# Fitting a minibinder to a DUF2867 domain-containing protein

How does a small protein cover a surface where greasy side chains lie beside charged and hydrogen-bonding groups? Burying hydrocarbon is generally rewarding, but taking water from a polar group is costly unless a new partner replaces it. That is the problem posed by this site on a bacterial DUF2867 domain-containing protein.

The target sequence: MPAIETCSLPADAFLQRYLREGHYADCYITAITGDAGLAQYVEAFYTTALFKAERVVLAMIGRSSTDHQARQLGAGARDRFAAWAVEQRDDRQILLRDFSGHTCSWLMAAPIPGGGTQLYFGSAVVASADPRTGRSSIGTRWQVLLGLHKLYSRMLLRAASRRLMAGDR

The starting 68-residue minibinder: DDDDDDDDDDDARLYFIYAVAFAHLFYSFNAPSDDDSPIRRMLSLLKRNNTPLARRLYRFFYRFFFDA

In silico complex, binder last:
Amino acid sequence: MPAIETCSLPADAFLQRYLREGHYADCYITAITGDAGLAQYVEAFYTTALFKAERVVLAMIGRSSTDHQARQLGAGARDRFAAWAVEQRDDRQILLRDFSGHTCSWLMAAPIPGGGTQLYFGSAVVASADPRTGRSSIGTRWQVLLGLHKLYSRMLLRAASRRLMAGDR
Amino acid sequence: DDDDDDDDDDDARLYFIYAVAFAHLFYSFNAPSDDDSPIRRMLSLLKRNNTPLARRLYRFFYRFFFDA
Repeated sequence: MPAIETCSLPADAFLQRYLREGHYADCYITAITGDAGLAQYVEAFYTTALFKAERVVLAMIGRSSTDHQARQLGAGARDRFAAWAVEQRDDRQILLRDFSGHTCSWLMAAPIPGGGTQLYFGSAVVASADPRTGRSSIGTRWQVLLGLHKLYSRMLLRAASRRLMAGDR
Repeated sequence: DDDDDDDDDDDARLYFIYAVAFAHLFYSFNAPSDDDSPIRRMLSLLKRNNTPLARRLYRFFYRFFFDA
């Protein structure tokens, strides 16, 4: 039941290079009481009821996916899932680039000394920011979409953490 | 899974969840720019999905992007 918090990116996070290049990046963190590796975290994240709603929408635009594919993604047995491709992975973290190249998603799982697991979820925007046009509706719309993205990111991480803890029982 | 909880509130809740998810996908897959072609392509894909949900989402997001 720990809160979802914002945090600075860990020094070894794959997302760091985008932050160092001046791109927008965010990082959300929570803790669970059970032990979970990256494979289990990735599978849980992409199979929550919330993410499955996103997968329904992805299917409407031709990017369908299955729970088996999410398990394979978590296990490192596939490098493409729905609208994303694996850009980089190690034992603790995975970086995914969307098919447009506009954003990346990043997941990391790290053991907590004494027990439990620290879960990280973050995103980066690697494309140029919206052009400045006076009362531009695109700029205003982008700010709305960014605000929704931040809220949605917290919801995704919370859903994943709950799913992992339910499975740990 | 109870039949007595399967009313208009459930439909509105589902639509809201799908709308938020789709807004997130617009954020994820589209750079802000003067070129609206990527947004129109994504809406075109949604329009080809001929379901009541996809049509409702199409109308909402078309107005969101182009009717300001």

All structures here are computer models, and all binding effects are predicted from them, not measured. Each variant makes substitutions in the parent sequence, the best binder so far.

## The first helix and its surroundings

Would Pro32Gly, Met42Leu and Leu46Ile make predicted binding weaker or stronger? Weaker, most likely. Gly32 gives up proline's contact with target Trp142, and Ile46 loses target Met60, although Leu42 settles against target Ile61. A hydrogen bond to target Thr103 also disappears. No single substitution can be blamed.

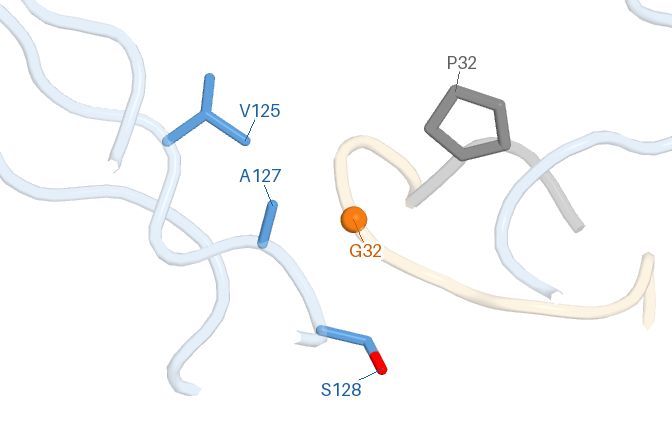
Pro32Gly near target Val125 and Ser128, with the old binder overlaid on the new pose (old side chain gray, new orange, target blue). Dashes in these pictures mark polar contacts in a single prediction; a bond that most other predictions lack is treated as absent in the text.

Are Ala21Ile and Tyr27Phe favourable or unfavourable for binding? Favourable, by prediction. Ala21 touches only target Glu54, whereas isoleucine also reaches Ala53, Val57 and Tyr152. Phe27 keeps tyrosine's largely nonpolar target partners: Val125, Trp142, Leu145, Leu146 and His149. Fuller packing, shedding a hydroxyl, or both may help. The pair joins the parent sequence.

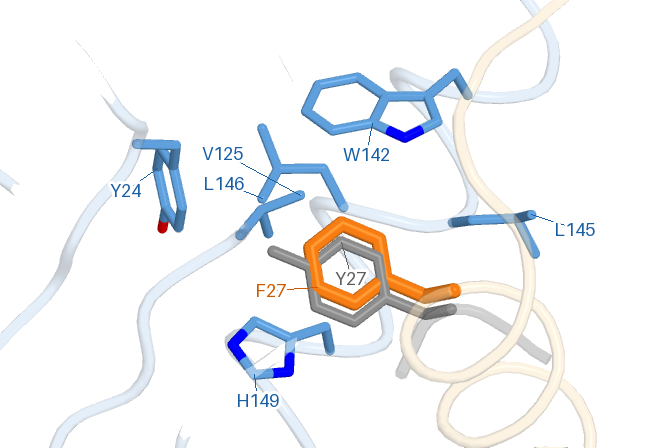
Tyr27Phe among target Val125, Trp142, Leu145, Leu146 and His149.

What happens if we go with Phe29Tyr, Ala31Val and Phe64Glu? Predicted binding gets much weaker. Tyr29 hydrogen-bonds to target Asp98 but leaves Leu58, Ile61 and Ala83, while Glu64, in the third helix, loses target Val144 and Leu145. Closer contact between Val31 and target His102 apparently cannot repay that lost burial.

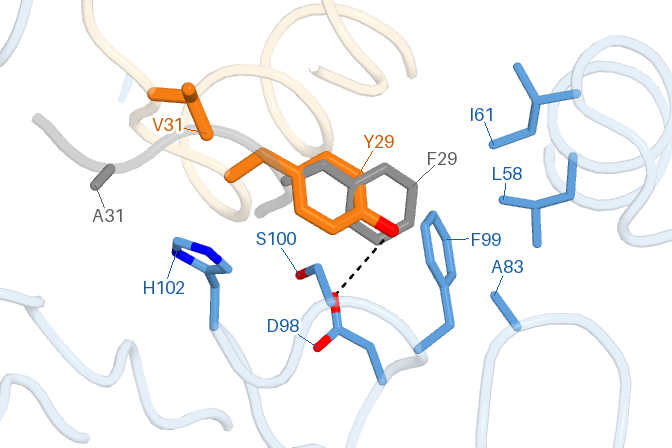
Phe29Tyr and Ala31Val beside target Asp98, Phe99 and His102.

Do you suppose Val20Leu with Pro32Gly leaves the target more firmly bound? No, about as firmly, the prediction says. Leu20 trades target Tyr152 for Leu148, Leu151 and Met155, while Gly32 again releases target Trp142. The effects may cancel, or both may be small. Neither substitution is kept.

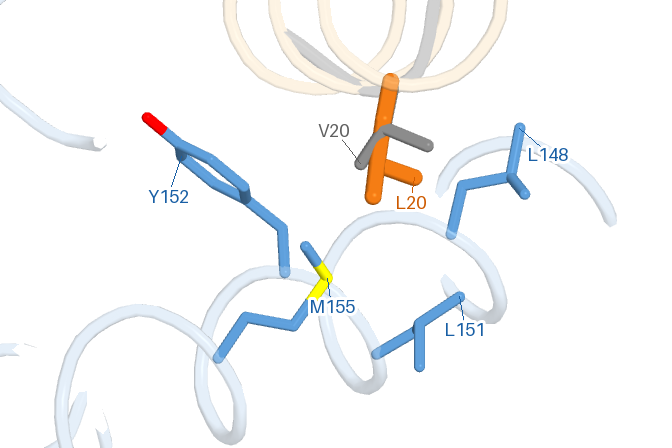
Val20Leu beside target Leu148, Leu151, Tyr152 and Met155.

## The end of the first helix and the following loop

Hypothetically, would Phe26Trp, Asn30Gln and Arg48Trp make this binder worse or better? Much worse, as modelled. Neither tryptophan finds a steady target partner, though the residues they replace had little or no contact either. Gln30 reaches target His102 and Trp142, while binder Pro32 loses the latter. These contacts hardly explain so large a drop.

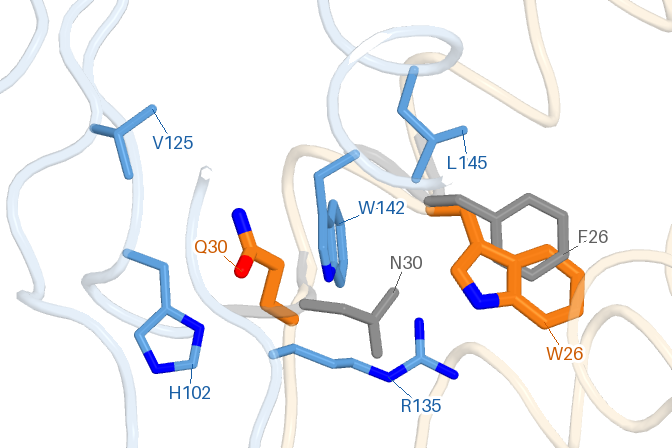
Asn30Gln and Phe26Trp with target His102, Trp142 and Leu145.

Are Phe26Tyr and Phe27Asp expected to bring stronger binding than the parent sequence? No, predicted binding weakens sharply, and no reliable pose emerges. Phe26 only grazes target Leu145, but Phe27 sits among hydrophobic side chains, where a carboxylate would probably be costly to bury.

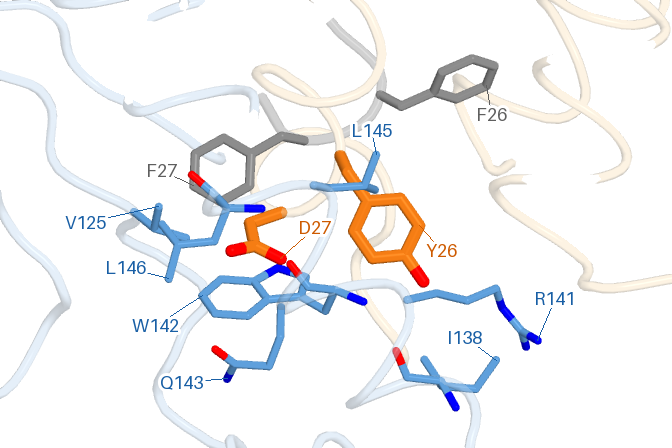
Phe27Asp and Phe26Tyr overlaid on the parent's pose, near target Val125, Trp142 and Leu145.

Is the Phe27Leu and Asn30Gly variant predicted to bind more weakly or more strongly? Far more weakly, most likely. Leu27 retains target Val125, Trp142 and His149 but misses Leu145 and Leu146, suggesting that size matters here. Gly30 loses a glancing touch on target His102 and may also loosen the helix.

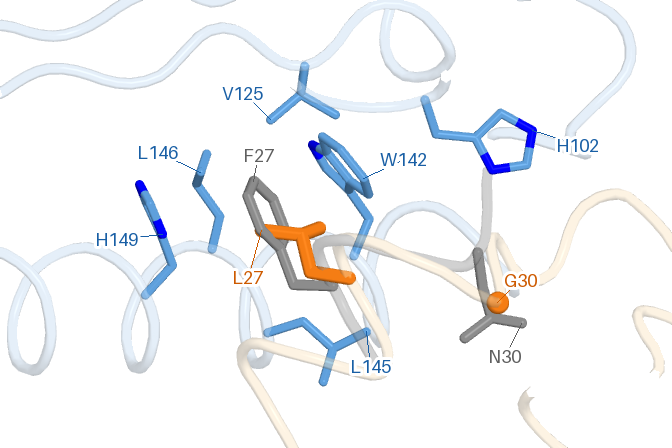
Phe27Leu and Asn30Gly with target His102, Trp142, Leu145 and Leu146.

Is combining Phe26Tyr, Phe29Trp and Ser33Asn favourable or unfavourable? Strongly unfavourable in the model, which cannot place the binder with confidence. Phe26 and Ser33 are peripheral, whereas Phe29 nestles among target Leu58, Ile61, Ala83, Asp98 and Phe99. Tryptophan may be too bulky there.

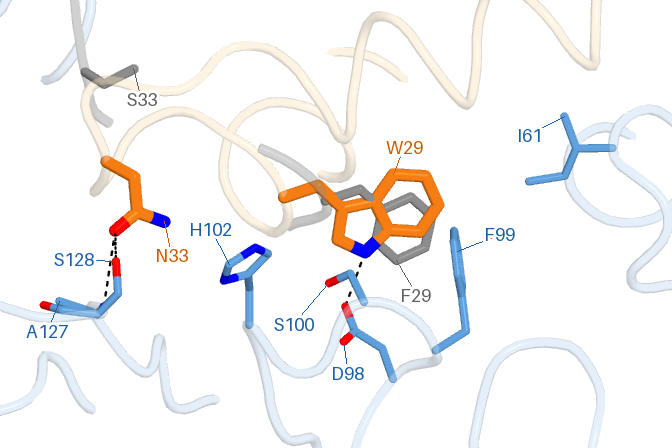
Phe29Trp and Ser33Asn near target Ile61, Phe99 and Ser128.

What becomes of binding with His24Leu and Asp34Thr? It is predicted to fall steeply. Leu24 still meets target Tyr152 but cannot make histidine's hydrogen bond to target His149. Thr34, in the loop, picks up target Arg132, and the binder shifts. The lost bond may help hold the helix in register.

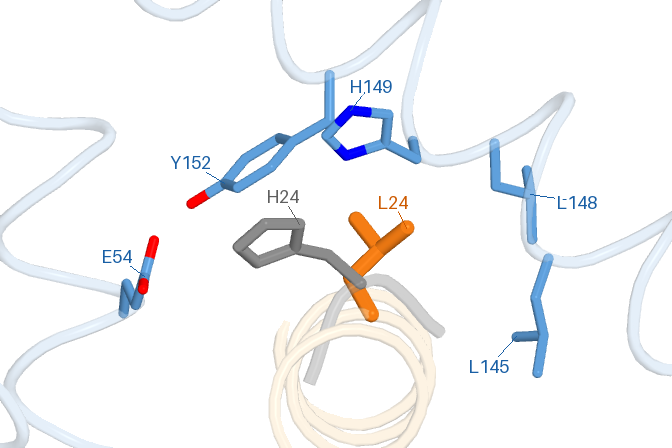
His24Leu facing target Leu148, His149 and Tyr152.

Would you expect Ala23Met, Phe29Lys and Pro32Met to hold the target more firmly? No, far less firmly by prediction, with no dependable pose. Lysine brings charge to Phe29's partly greasy pocket, a plausible cause. Met23 might also crowd target Leu148, which alanine already touches, and Met32 replaces a partner of target Trp142.

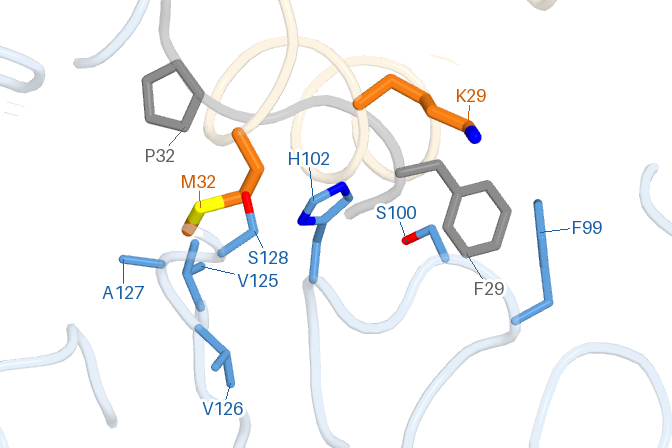
Phe29Lys and Pro32Met near target Phe99, His102 and Val125.

Suppose we make His24Ile and Phe27Tyr: is the binder worse or better? Much worse, as computed, and its placement becomes uncertain. The starting design docks with Tyr27, so suspicion falls more on Ile24, which cannot hydrogen-bond to target His149, although the restored hydroxyl may contribute.

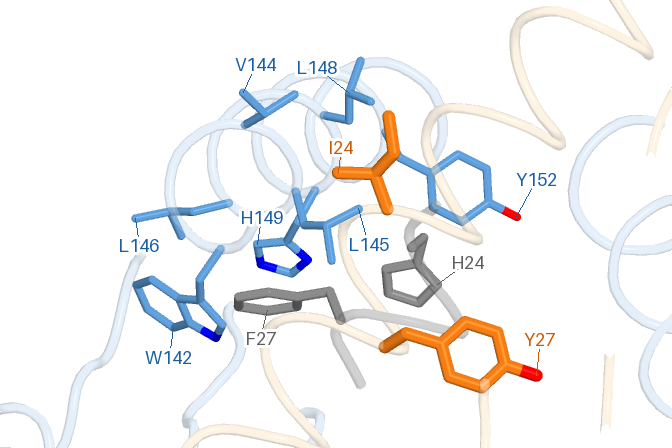
Phe27Tyr and His24Ile overlaid on the parent's pose, beside target Trp142, His149 and Tyr152.

## Around the target's Val57, Phe99 and Leu145

Do Pro32Met and Leu45Val strengthen modelled binding? No, predicted binding roughly matches that of the parent sequence, which is retained. Met32 lets go of target Trp142, and Val45, in the second helix, keeps target Met60 but loses Ile61. Neither lost contact seems essential.

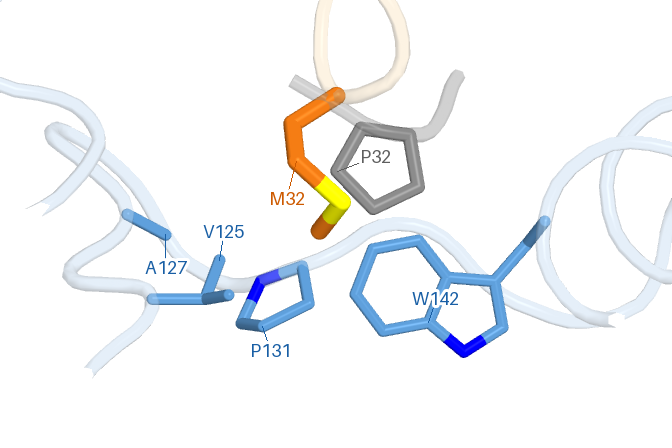
Pro32Met near target Val125, Pro131 and Trp142.

Are Phe29Asn, Ser33Val and Phe64His predicted to give weaker binding or stronger? Much weaker, most likely, with no trustworthy pose to inspect. Ser33 merely brushes the target, so the likelier cost is exchanging two well-packed phenyl rings, by target Leu58 and Val144, for smaller, more polar groups.

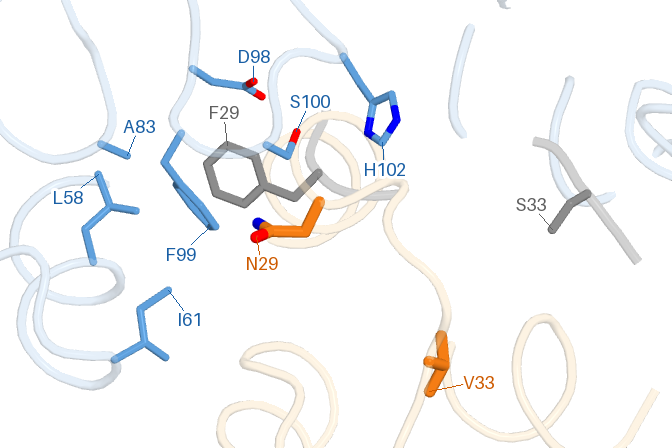
Phe29Asn and Ser33Val with target Leu58, Ile61 and Phe99.

Is Phe22Ile with Asn49Asp favourable or unfavourable? Unfavourable, the model suggests. Ile22 rests on target Val57 as phenylalanine does, and loop position 49 has no lasting target contact before or after. The contacts leave this decline unexplained.

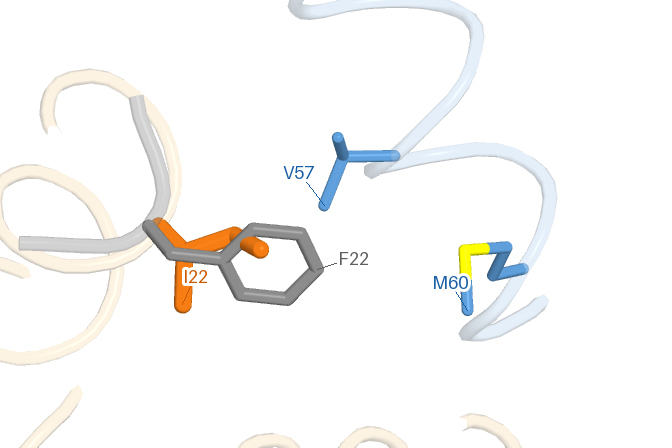
Phe22Ile beside target Val57 and Met60.

What happens with Phe26Leu and Phe29Gly? Expected binding gets weaker. Position 26 still skims target Leu145, but Gly29 vacates the pocket, and binder Leu25 loses target Leu58. The drop is milder than in the other Phe29 variants, though their differing companion substitutions prevent a clean comparison.

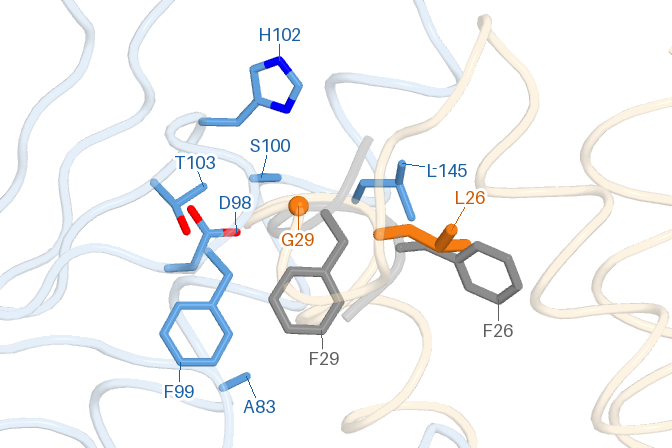
Phe29Gly and Phe26Leu with target Ala83, Phe99 and Leu145.

Might Ile17Trp, Phe64Tyr and Phe65Asp leave the target more firmly bound? No, much less firmly, according to the prediction. Trp17 gains packing against target Ala49, Leu50 and Ala53, and Tyr64 hydrogen-bonds to the backbone of target Arg141. However, Tyr64 loses target Val144 and Asp65 abandons target Leu145. Uncovering that hydrophobic patch plausibly outweighs the gains.

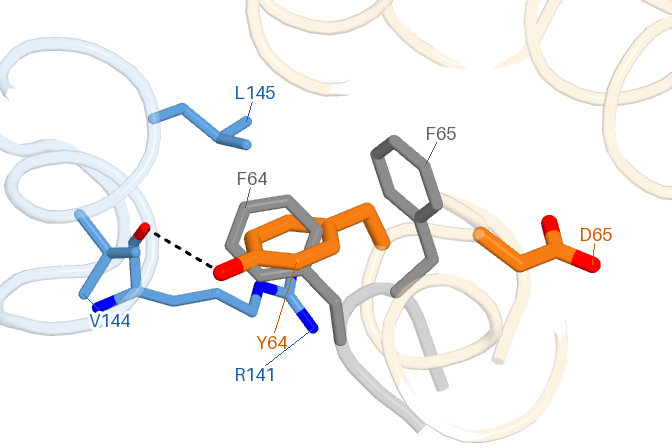
Phe64Tyr and Phe65Asp by target Arg141, Val144 and Leu145, with the old binder overlaid on the new pose.

## Along the target helix from Ala53 to Ile61

Are Tyr18Met, Leu45Gln and Arg48Lys expected to make a worse binder or a better one? Probably neither, so the parent sequence stands. Met18 only brushes target Val57, where tyrosine covers Ala53 and Val57. Gln45 eases away from target Met60 and Ile61, and position 48 stays out of contact. These positions appear tolerant.

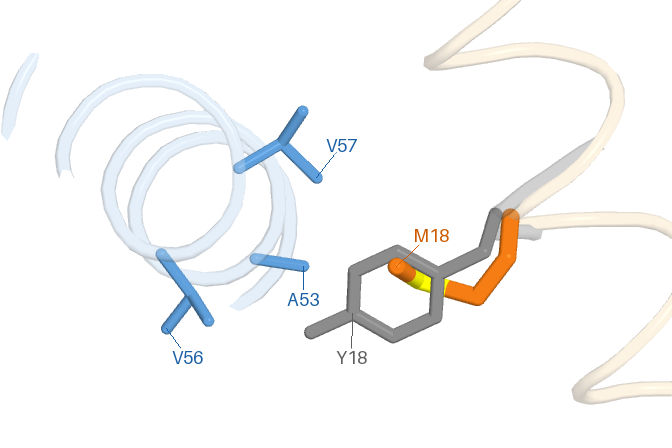
Tyr18Met beside target Ala53, Val56 and Val57.

Are Tyr18Trp and Phe65Glu predicted to bring about stronger binding? No, modelled binding weakens. Trp18 preserves tyrosine's contacts, but Glu65 loses target Leu145, and binder Phe27 and Pro32 both lose target Trp142. As with aspartate, an acid at position 65 seems a poor replacement for the ring.

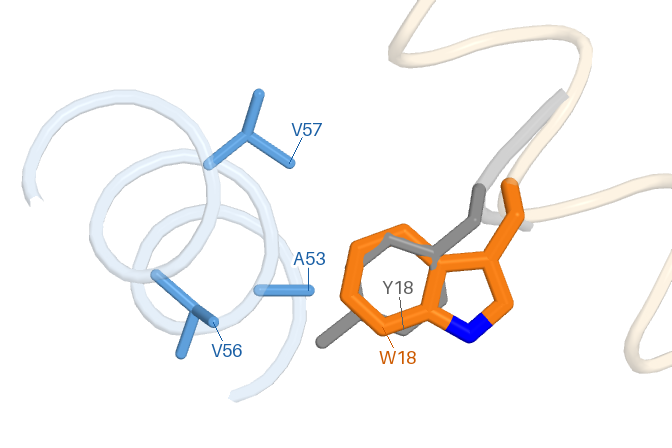
Tyr18Trp beside target Ala53, Val56 and Val57.

Would the Val20Leu, Pro38Phe and Leu45Lys variant be expected to bind more weakly or more strongly? More strongly, as computed. Leu20 again exchanges target Tyr152 for Leu148, Leu151 and Met155. Phe38 reaches target Ile61, whereas proline has no steady partner. Lys45 keeps leucine's packing on target Met60 and Ile61 and adds a hydrogen bond to the Met60 backbone, as suits a long hydrocarbon chain with a polar tip. The credit cannot be divided, and all three substitutions are kept.

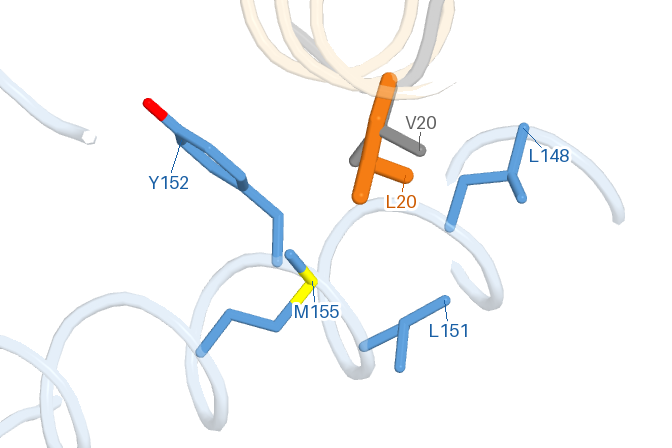
Val20Leu with target Leu148, Leu151, Tyr152 and Met155.

## The whole interface

The best design carries Val20Leu, Ala21Ile, Tyr27Phe, Pro38Phe and Leu45Lys. It is predicted to bind far better than the starting design, through a confidently modelled interface.

Its sequence: DDDDDDDDDDDARLYFIYALIFAHLFFSFNAPSDDDSFIRRMLSKLKRNNTPLARRLYRFFYRFFFDA

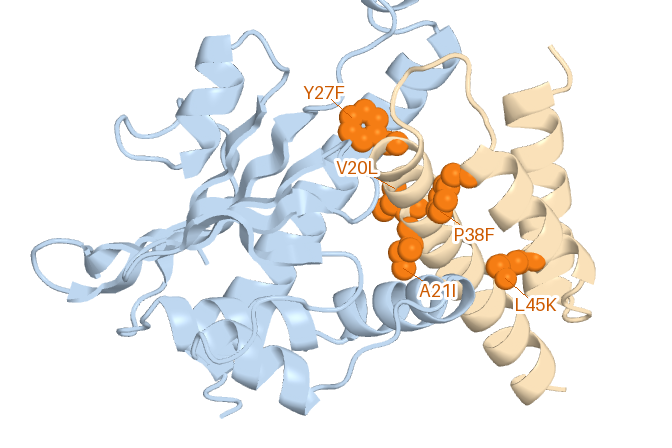
The final complex, with the target pale blue, the binder pale orange and the substituted side chains as orange spheres.

The predictions favour a first helix that fills the target's hydrophobic recesses: Phe27 by target Leu145 and Leu146, Phe29 between target Leu58 and Phe99, and sizeable aliphatic side chains at binder positions 20 and 21. Amid these, they favour keeping His24 as a hydrogen-bond partner for target His149. On the flanks, they prefer Phe64 and Phe65 over target Leu145, and Phe38 with Lys45 by target Ile61.

Binder positions 18, 32 and 45 appear more forgiving. Although every variant changes several residues at once, the predicted pattern argues against charge at 27, 29, 64 or 65, against purely aliphatic side chains at 24, and against shrinking or enlarging the rings at 27 and 29.